# Antibody replacements against a YcfA family protein

The target was a YcfA family protein from the Microgenomates group, possibly a single domain of it.

Target sequence (residues unprefixed): MGKLSNIRTANAVKAFEEAGFVKISQVGSHIKMRRTTQESKVQTIIIPNHKTLKEGTLRNGILRPIFMTTKEFIDLLER

Starting Fv (heavy chain H:, light chain L:, each numbered sequentially): VH: QVQLQQPGSELVRPGASVKLSCKASGYTFKNRRIHWVKQRPGQGLEWIGNIVAIVRQTNYNEKFKRKATLTVDTSSNTAYMELSSLTSEDSAVYFCTVKKYAYWGQGTSVTVSS VL: DVVMTQTPLSLPVSLGDQASISCRSSQSPVDSDGKDDRHWYLQKPGQSPKLLIYKLSNLNSGVPDRFSGSGSGTDFTLKISRVEAEDLGVYFCSQHLGYPMTFGGGTKLEIK

Folding the sequences together gives this model.
Amino acid sequence: MGKLSNIRTANAVKAFEEAGFVKISQVGSHIKMRRTTQESKVQTIIIPNHKTLKEGTLRNGILRPIFMTTKEFIDLLER
Amino acid sequence: QVQLQQPGSELVRPGASVKLSCKASGYTFKNRRIHWVKQRPGQGLEWIGNIVAIVRQTNYNEKFKRKATLTVDTSSNTAYMELSSLTSEDSAVYFCTVKKYAYWGQGTSVTVSS
Amino acid sequence: DVVMTQTPLSLPVSLGDQASISCRSSQSPVDSDGKDDRHWYLQKPGQSPKLLIYKLSNLNSGVPDRFSGSGSGTDFTLKISRVEAEDLGVYFCSQHLGYPMTFGGGTKLEIK
């Protein structure tokens, strides 16, 4: 069972807020969050608005596209 | 181990500016919010604002928006706060803190002398 | 802004006494997922604040189990079952629901 299993969506949202993402919209089944890096690159993530996130969605759909490692994300989940 | 190093004291003149440093180690600097907090004797703790190195945007308490400017230098893992137009009301200890206030620097005592 | 009202301002004790410190937030401290964002700190003279209790009742690492936190609604309490000399100092409550983050005015725990 991987370190990214059974992650509660609310905790993931707070972790991304810690990393500088801001909620842009929360409509229907998805939460859209965005940040602009110091190099002016806009990163947008789409988070399914379920109670928990599937590991594949989190790893491949969210973390990989923003070049965030599992270790970096787990560190953000710590208080 | 998370460590936040701050200089112990700064003596400055009224009307001048001062740039306070907070050198971080023991965590992924670019991804975490570093917060600044002011403490005057008998006044308790006031949140000034925060900054995350990977984004260009800061968050400020409205009370400090015209007083403080937060920056970072990712190459040295150092956060900075510049305080401008100093008055006696700016004499205080200024802390940096990370991981939702779990880790604090030792604080820099700023004295604005007339 | 969320106002944190802390009582008492001063709490004189003898070593070995129980101590109780109260804090009230002006708005609900629980976010939309039910998580509590209220915390307690101890600051000793000349030192930075030290996190004691996070999210109402969770002891931070290294904090003795004579410390406890509890709450109901907007009111919450820090208790020390048997005060030791190392517990003396100023206690602050806080909330982190949104910006600005705010702190209570402090309670000085001191020897009678």
């Amino acid at each position: 069972m991987g370190k990214l299993s059974n992650i509660r969506t609310a905790n993931a949202v707070k972790a991304f807020e810690e990393a500088g993402f801001v909620k842009i919209s929360q409509v229907g089944s998805h939460i859209k969050m965005r940040r602009t890096t110091q190099e002016s690159k806009v990163q947008t993530i789409i988070i399914p608005n379920h109670k928990t996130l599937k590991e594949g969605t989190l790893r491949n759909g969210i973390l990989r596209p923003i070049f965030m490692t599992t270790k970096e994300f787990i560190d953000l989940l710590e208080r | 181990q998370v460590q936040l190093q701050q200089p112990g004291s700064e003596l400055v003149r009224p009307g001048a500016s001062v740039k306070l440093s907070c050198k971080a180690s023991g965590y992924t600097f670019k991804n975490r919010r570093i917060h600044w907090v002011k403490q005057r004797p008998g006044q308790g703790l006031e949140w000034i604002g925060n900054i995350v190195a990977i984004v260009r945007q800061t968050n400020y308490n409205e009370k400090f928006k015209r007083k403080a400017t937060l920056t970072v230098d990712t190459s040295s893992n150092t956060a900075y706060m510049e305080l401008s137009s100093l008055t006696s009301e700016d004499s205080a200890v200024y802390f940096c803190t990370v991981k939702k206030y779990a880790y604090w620097g030792q604080g820099t005592s700023v004295t604005v002398s007339s | 802004d969320v106002v944190m009202t802390q009582t008492p301002l001063s709490l004189p004790v003898s070593l070995g006494d129980q101590a109780s410190i109260s804090c009230r937030s002006s708005q609900s401290p629980v976010d939309s997922d039910g998580k509590d964002d209220r915390h307690w700190y101890l600051q000793k003279p000349g030192q930075s604040p030290k996190l004691l209790i996070y999210k109402l009742s969770n002891l931070n690492s290294g904090v003795p189990d004579r410390f406890s936190g509890s709450g109901s609604g907007t009111d919450f309490t820090l208790k020390i079952s048997r005060v030791e000399a190392e517990d003396l100092g100023v206690y602050f409550c806080s909330q982190h629901l949104g910006y600005p983050m705010t702190f209570g005015g402090g309670t000085k725990l001191e020897i009678k």

All structures and binding outcomes here were predicted by computation, and none was measured.

## CDR-H1 and its neighbours

Step 1 combined H:N31W and H:A53L. H:Asn31 had rested against target Leu76, and the H:Ala53 backbone had hydrogen-bonded to Gln38. Predicted outcome: a large loss of affinity. No reliable binding pose emerged, perhaps because the larger side chains lacked room. The starting design remained the template, the best so far and the basis for further replacements.

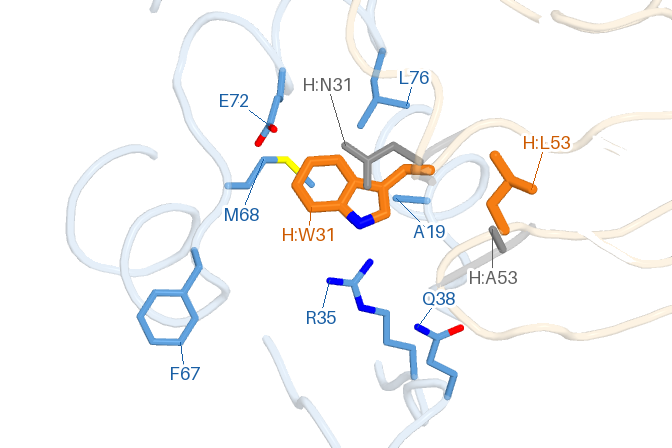
H:N31W and H:A53L near target Arg35, Gln38 and Leu76, with old side chains gray, new ones orange and target residues blue. Throughout, dashed lines are the polar contacts of just the one model drawn; the text counts only contacts that most of the models share.

Step 2 paired H:T28Y with H:N31D. H:Thr28 had grazed Glu72 and Asp75, while H:Asn31 lay against Leu76. The mutant was expected to bind far less avidly than the template. It could not be placed with confidence; an aspartate near acidic Glu72 was one possible cause.

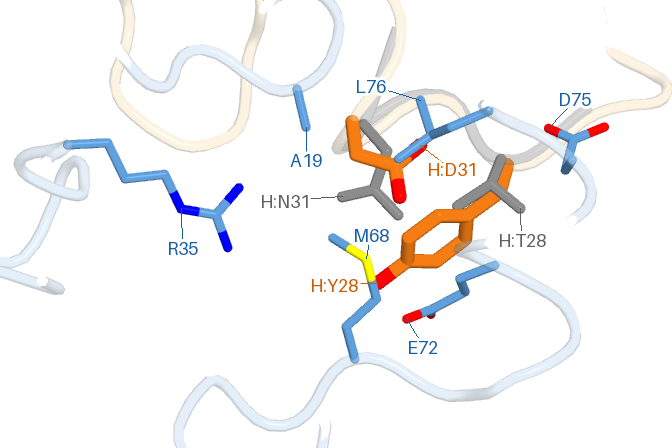
H:N31D and H:T28Y laid onto the template's pose, near Glu72, Asp75 and Leu76.

Step 3 made H:K30E, H:R56K and L:Y54P. H:Lys30 had brushed Glu72, and L:Tyr54 had leaned on Arg79. H:Arg56 had lain along Thr37 and Gln38, hydrogen-bonding to Ser40 and the Thr36 backbone. The replacements weakened predicted binding. Only H:Lys56 kept a steady contact, with Gln38, and H:Arg32 lost its salt bridge to Glu18. Added negative charge may have suited this acidic surface poorly.

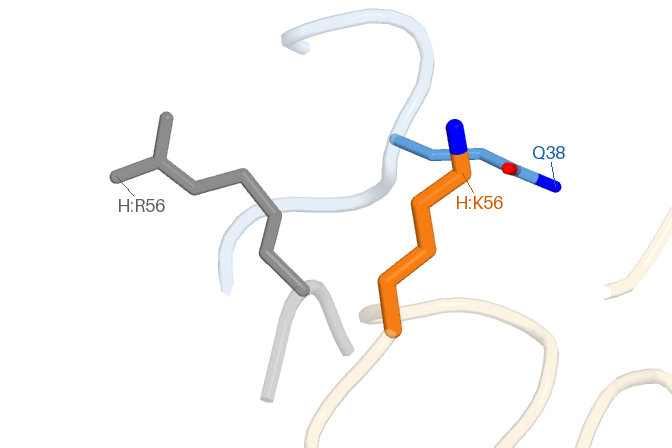
H:R56K beside Gln38, with the template laid onto the new pose.

Step 4 tried H:K30R and H:R33N. H:Lys30 had barely reached Glu72, whereas H:Arg33 had hydrogen-bonded to Glu18 and the Glu17 backbone. If the pair went ahead, the template was predicted to remain the better binder. H:Arg30 formed a salt bridge with Glu72, but H:Asn33 reached only the Glu18 backbone. The shorter side chain probably cost more than the bridge returned.

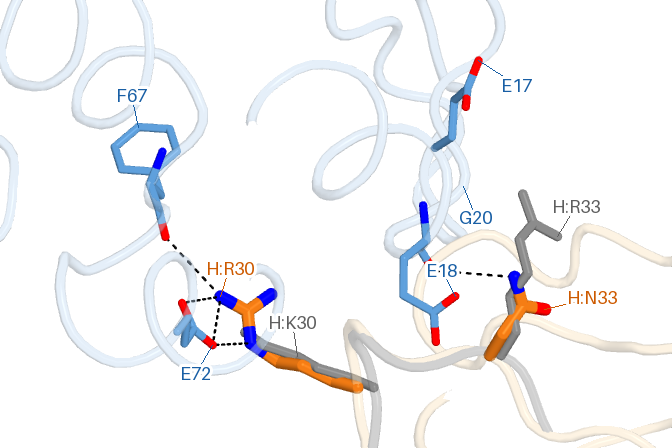
H:R33N and H:K30R with Glu17, Glu18, Phe67 and Glu72.

## CDR-H2 and the surrounding loops

Step 5 introduced H:V55T and L:D37E. H:Val55 had sat against Gly20 and Arg35; L:Asp37 had no steady partner. As I read the prediction, this was a gain for binding, and the variant became the template. H:Thr55 stayed on Arg35, H:Asn31 gained contact with Ala19 and a hydrogen bond to Arg35, and H:Val52 met Gly20, although bonds to Gln38 and Ser40 were lost. A polar residue of valine's size may have suited Arg35 better, but L:Glu37, though out of contact, could also have contributed.

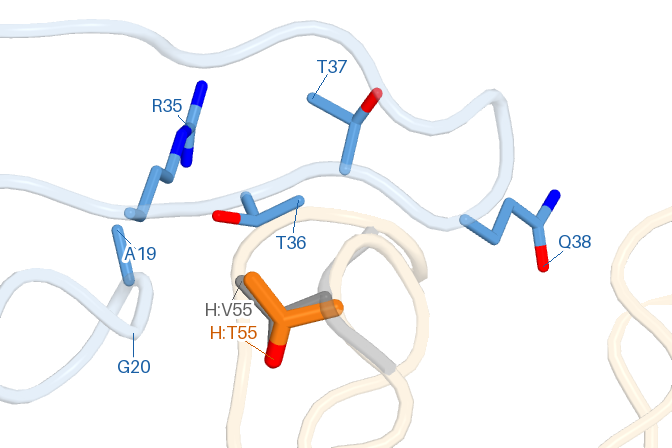
H:V55T among Gly20, Arg35 and Thr36.

Step 6 made H:N31K and L:Y54W. H:Asn31 had touched Ala19, Arg35 and Leu76, while L:Tyr54 no longer had a steady contact. With both in place, the binder fell far below the template in predicted affinity. No dependable pose was found. Lysine was plausibly too long for the site, and repelled by Arg35.

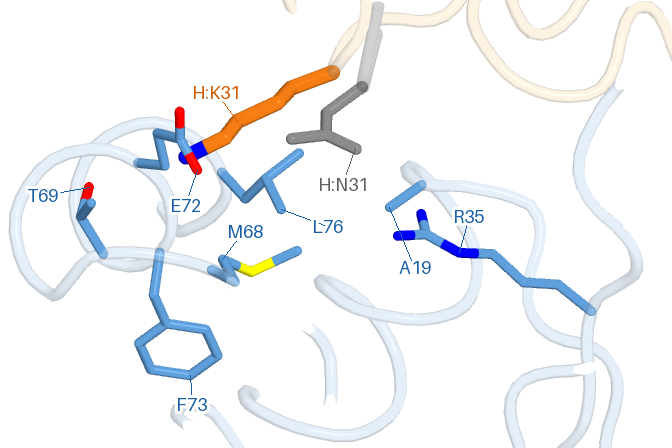
H:N31K laid onto the template's pose, among Ala19, Arg35 and Leu76.

Step 7 combined H:A53H and L:D31W. H:Ala53 had skimmed Gln38, and L:Asp31 had formed a salt bridge with Lys14. Predicted outcome: a large drop in affinity. The complex could not be modelled confidently. Tryptophan could not keep the charge pair, and added bulk at either site may have interfered.

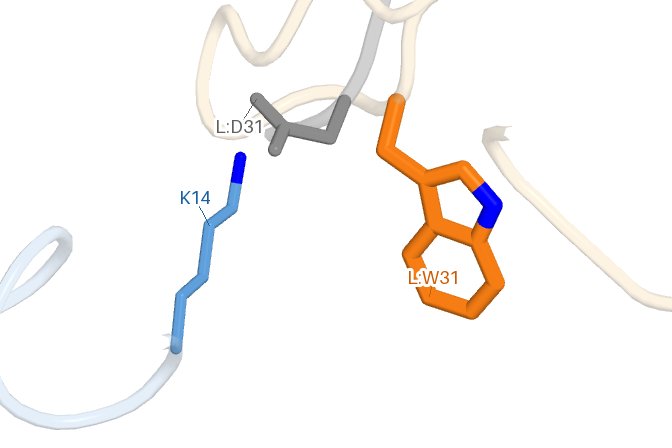
L:D31W laid onto the template's pose, beside Lys14.

Step 8 tried H:N31T and H:Q57Y. H:Asn31 had bonded to Arg35 between Ala19 and Leu76; H:Gln57 had grazed Gly20 and Val22. The mutant was expected to bind less avidly than the template. It adopted a different pose, with H:Tyr57 meeting Lys14, Glu17 and Glu18 and H:Thr31 holding nothing steadily. The tyrosine's contacts apparently did not make up for the original arrangement.

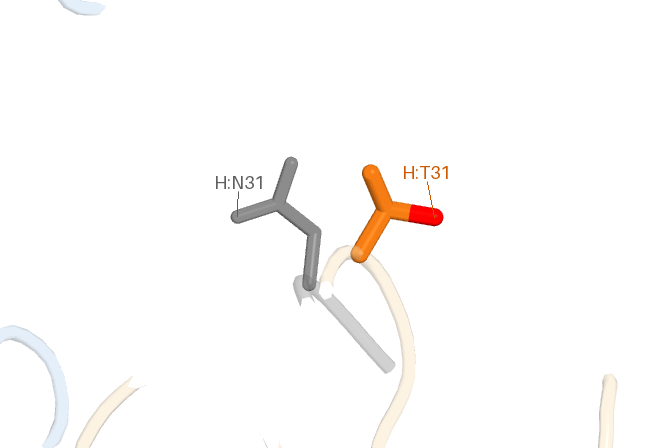
H:N31T, with the template laid onto the new pose and no target residue near enough to draw.

## The heavy-chain loops at Glu18, Gln38 and Arg79

Step 9 paired H:R33V with H:K99R. H:Arg33 had held Glu17 and Glu18, while H:Lys99 had bridged to Asp75 and touched Arg79. The pair greatly weakened modelled binding. Valine hardly reached Glu18, H:Arg99 kept only Arg79, and H:Arg32 lost its Glu18 bridge. Losing charge pairs on both target helices was the likely cause.

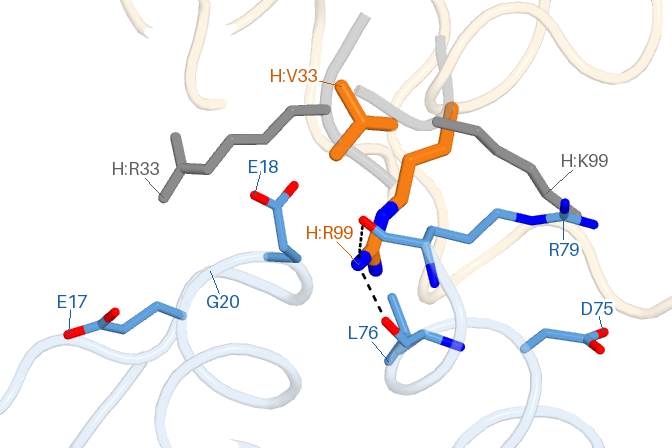
H:K99R and H:R33V with Glu18, Asp75 and Arg79.

Step 10 made H:R56G, H:K100S and L:L59R. H:Arg56 had hydrogen-bonded to Gln38 and lain against it; H:Lys100 and L:Leu59 had no stable contacts. If these went ahead, the template was predicted to be outperformed, and all three were carried forward. H:Ser100 bonded to the Arg79 backbone, H:Arg33 gained a Glu18 salt bridge, and H:Ala53 regained its backbone bond to Gln38. L:Arg59 found no partner. The two smaller residues may have let their loops settle more favorably.

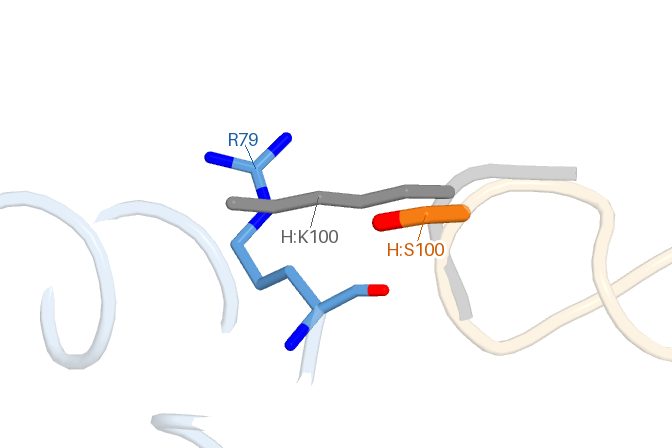
H:K100S beside Arg79.

Step 11 introduced H:Y27N, H:R33H and L:D33E. H:Tyr27 had brushed Asp75, H:Arg33 had held Glu17 and Glu18, and L:Asp33 had skimmed Ala10 and Lys14. I read the prediction as a loss for binding. Histidine still hydrogen-bonded to Glu18 but lacked the salt bridge and the Glu17 bond, which probably outweighed L:Glu33 settling against Ala10. H:Asn27 only grazed Glu72.

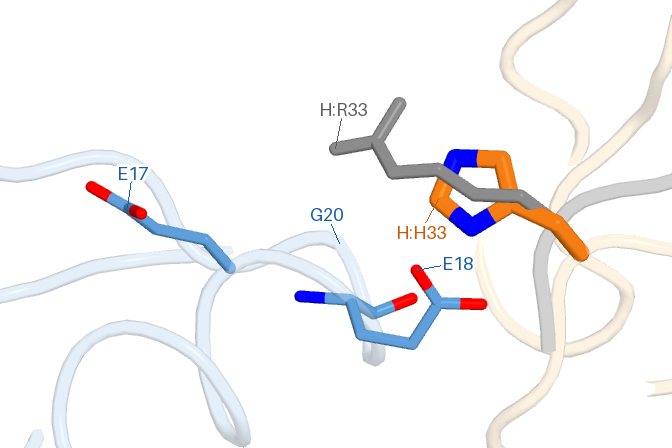
H:R33H with Glu17, Glu18 and Gly20.

Step 12 combined H:R33I and H:K99R, whose original residues had bridged to Glu18 and Asp75, respectively. With these in place, the binder was computed to underperform the template by a wide margin. Isoleucine merely rested on Glu18, H:Arg99 had no steady contact, and H:Arg32 again lost its Glu18 bridge. As in step 9, keeping the charge at H:99 seemed insufficient to hold Asp75, though H:33 had changed both times.

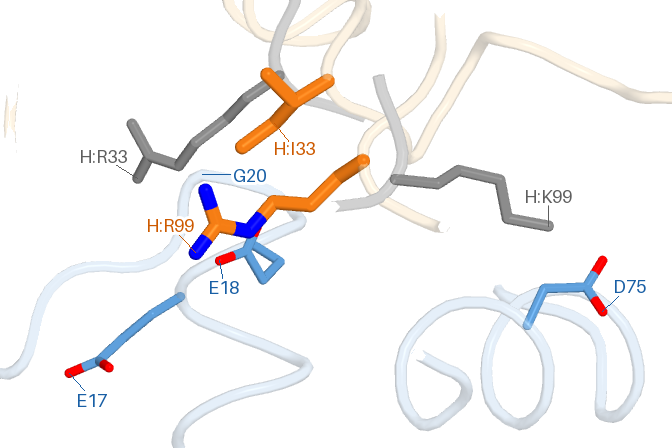
H:R33I and H:K99R with Glu17, Glu18 and Asp75.

Step 13 tried H:K30T and H:G56R. The old residues had only brushed Glu72 and Gln38, respectively. Predicted outcome: loss of affinity. H:Thr30 made no steady contact. H:Arg56 recovered its Gln38 hydrogen bond, but the H:Arg33 salt bridge and H:Ala53 backbone bond from step 10 disappeared, suggesting that glycine had made room for both.

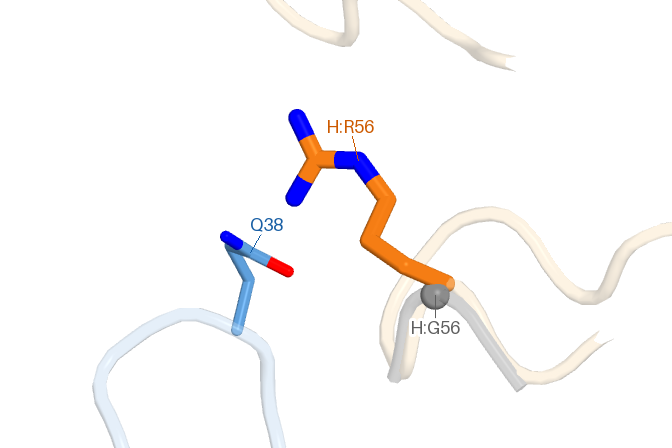
H:G56R beside Gln38.

Step 14 paired H:K30R with H:S100I. H:Lys30 had grazed Glu72, and H:Ser100 had bonded to the Arg79 backbone. The mutant was expected to bind about as well as the template, which was retained. Arginine bridged to Glu72, while isoleucine, lacking a hydroxyl, scarcely met Arg79. The gain and the loss may have cancelled.

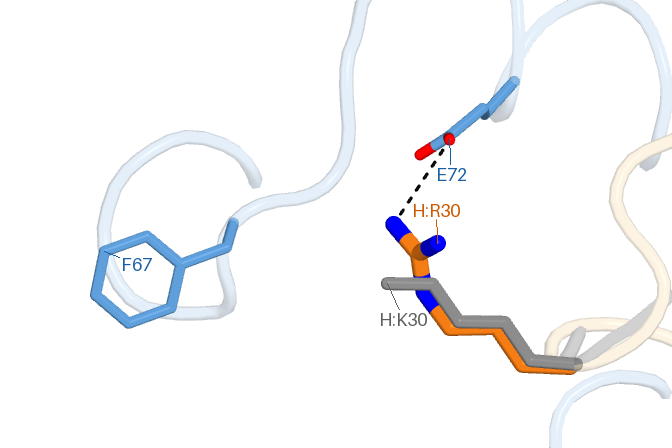
H:K30R with Phe67 and Glu72.

Step 15 made H:I54L and H:G56I. H:Ile54 had lain against Arg35 and Thr37 and shared a backbone bond with Gln38, which H:Gly56 just touched. The replacements sharply weakened predicted binding. Leucine kept those contacts and H:Ile56 pressed on Gln38, but the same two interactions vanished as in step 13. This again pointed to bulk at H:56, without clearing the leucine.

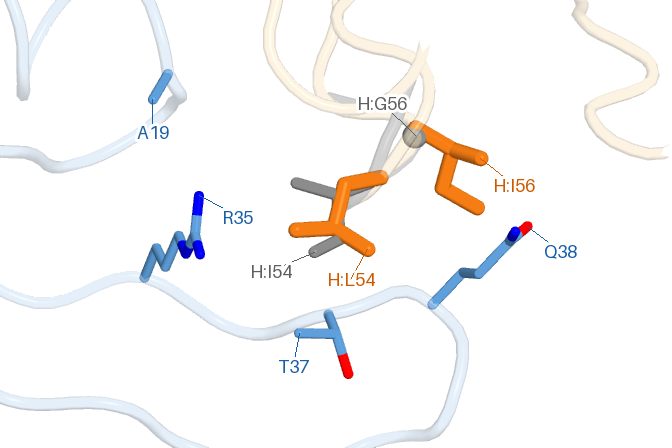
H:I54L and H:G56I with Arg35, Thr37 and Gln38.

## The surface around Glu18 and Ala19

Step 16 introduced H:Y27F, H:N31D and H:R33M. H:Tyr27 had skimmed Asp75, H:Asn31 had sat loosely near Arg35 and Glu72, and H:Arg33 had held Glu17 and Glu18. If these went ahead, the template was predicted to be much the better binder. H:Asp31 bridged to Arg35 but lay close to Glu72, methionine only rested on Glu18, and H:Phe27 had no steady partner. Repulsion from Glu72 and the loss of both arginine bridges to Glu18 probably combined.

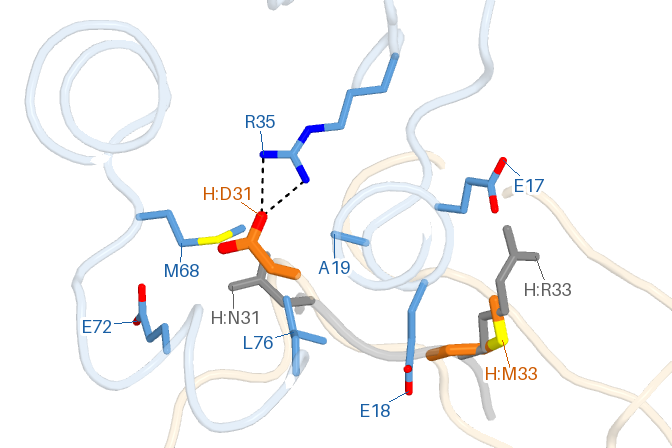
H:N31D and H:R33M with Glu18, Arg35, Met68 and Glu72.

Step 17 combined H:R32F, H:R33Y and H:T55E. Both arginines had bridged to Glu18, H:Arg32 also to Asp75, and H:Thr55 had touched Arg35 and Thr36. To my eye, the prediction was a severe loss for binding. No trustworthy pose remained, plausibly because aromatic rings could not replace the charge pairs.

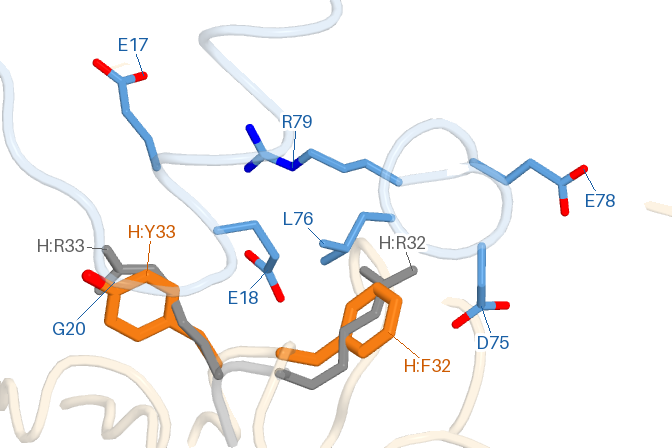
H:R32F and H:R33Y laid onto the template's pose, near Glu18, Asp75 and Leu76.

Step 18 paired H:K30R with H:V52H. H:Lys30 had brushed Glu72, and H:Val52 had rested on Gly20. With both in place, the binder was predicted to outperform the template, and it took that role. H:Arg30 bridged to Glu72, H:His52 hydrogen-bonded to the backbone of Glu18, Ala19 and Gly20, and H:Tyr27 bonded to Asp75. H:Arg33 gave up its Glu17 bond and Glu18 packing. Histidine's polar ring probably suited the exposed backbone better than valine, although neither replacement was tested alone.

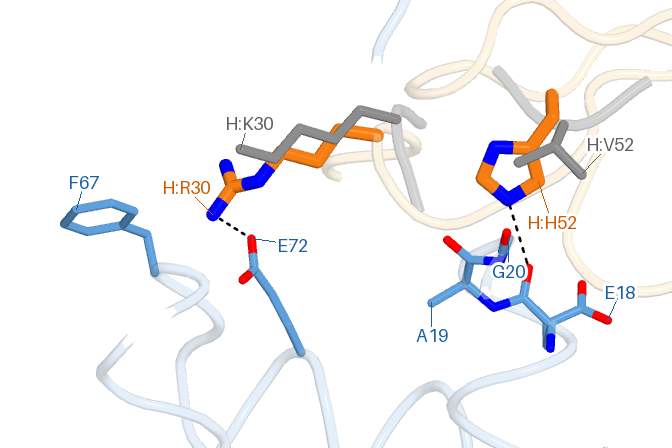
H:V52H and H:K30R with Glu18, Ala19, Gly20 and Glu72.

## The whole interface

The best design came from step 18 and carried H:K30R, H:V52H, H:V55T, H:R56G, H:K100S, L:D37E and L:L59R. It was predicted to bind far better than the start, with a confidently modelled interface.

Final sequence: VH: QVQLQQPGSELVRPGASVKLSCKASGYTFRNRRIHWVKQRPGQGLEWIGNIHAITGQTNYNEKFKRKATLTVDTSSNTAYMELSSLTSEDSAVYFCTVKSYAYWGQGTSVTVSS VL: DVVMTQTPLSLPVSLGDQASISCRSSQSPVDSDGKDERHWYLQKPGQSPKLLIYKLSNRNSGVPDRFSGSGSGTDFTLKISRVEAEDLGVYFCSQHLGYPMTFGGGTKLEIK

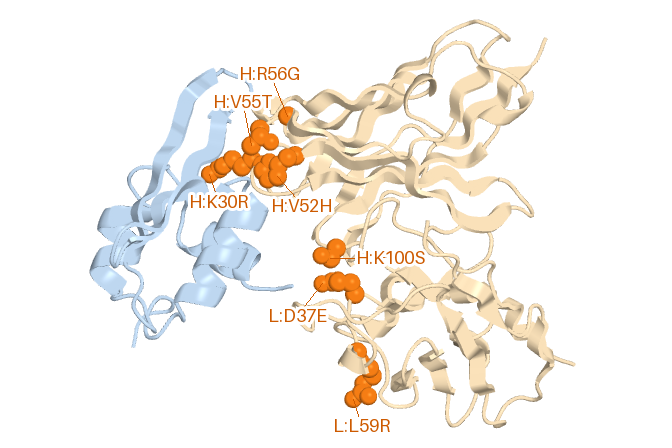
The final complex, with the target pale blue, the binder pale orange and side chains that differ from the start as orange spheres.

The predictions favored positive heavy-chain residues facing the target's acidic helices: H:Arg30 at Glu72, H:Arg32 at Glu18 and Asp75, and H:Lys99 at Asp75 and nearby Glu78. They also favored a compact, neutral H:Asn31 beside Arg35, hydrogen-bonding rings at H:His52 and H:Tyr27, and hydrophobic H:Ile54 along the strand at Arg35 and Thr37. Small residues were preferred at H:55, H:56 and H:100.

The predictions argued against bulk at H:53 or H:56, added acid near Glu72, and replacing H:Asn31 or H:Lys99. Every variant without H:Arg33 was also predicted to bind more weakly, although the final contacts did not explain its value. Because replacements always came in groups, these preferences for single positions remained inferences.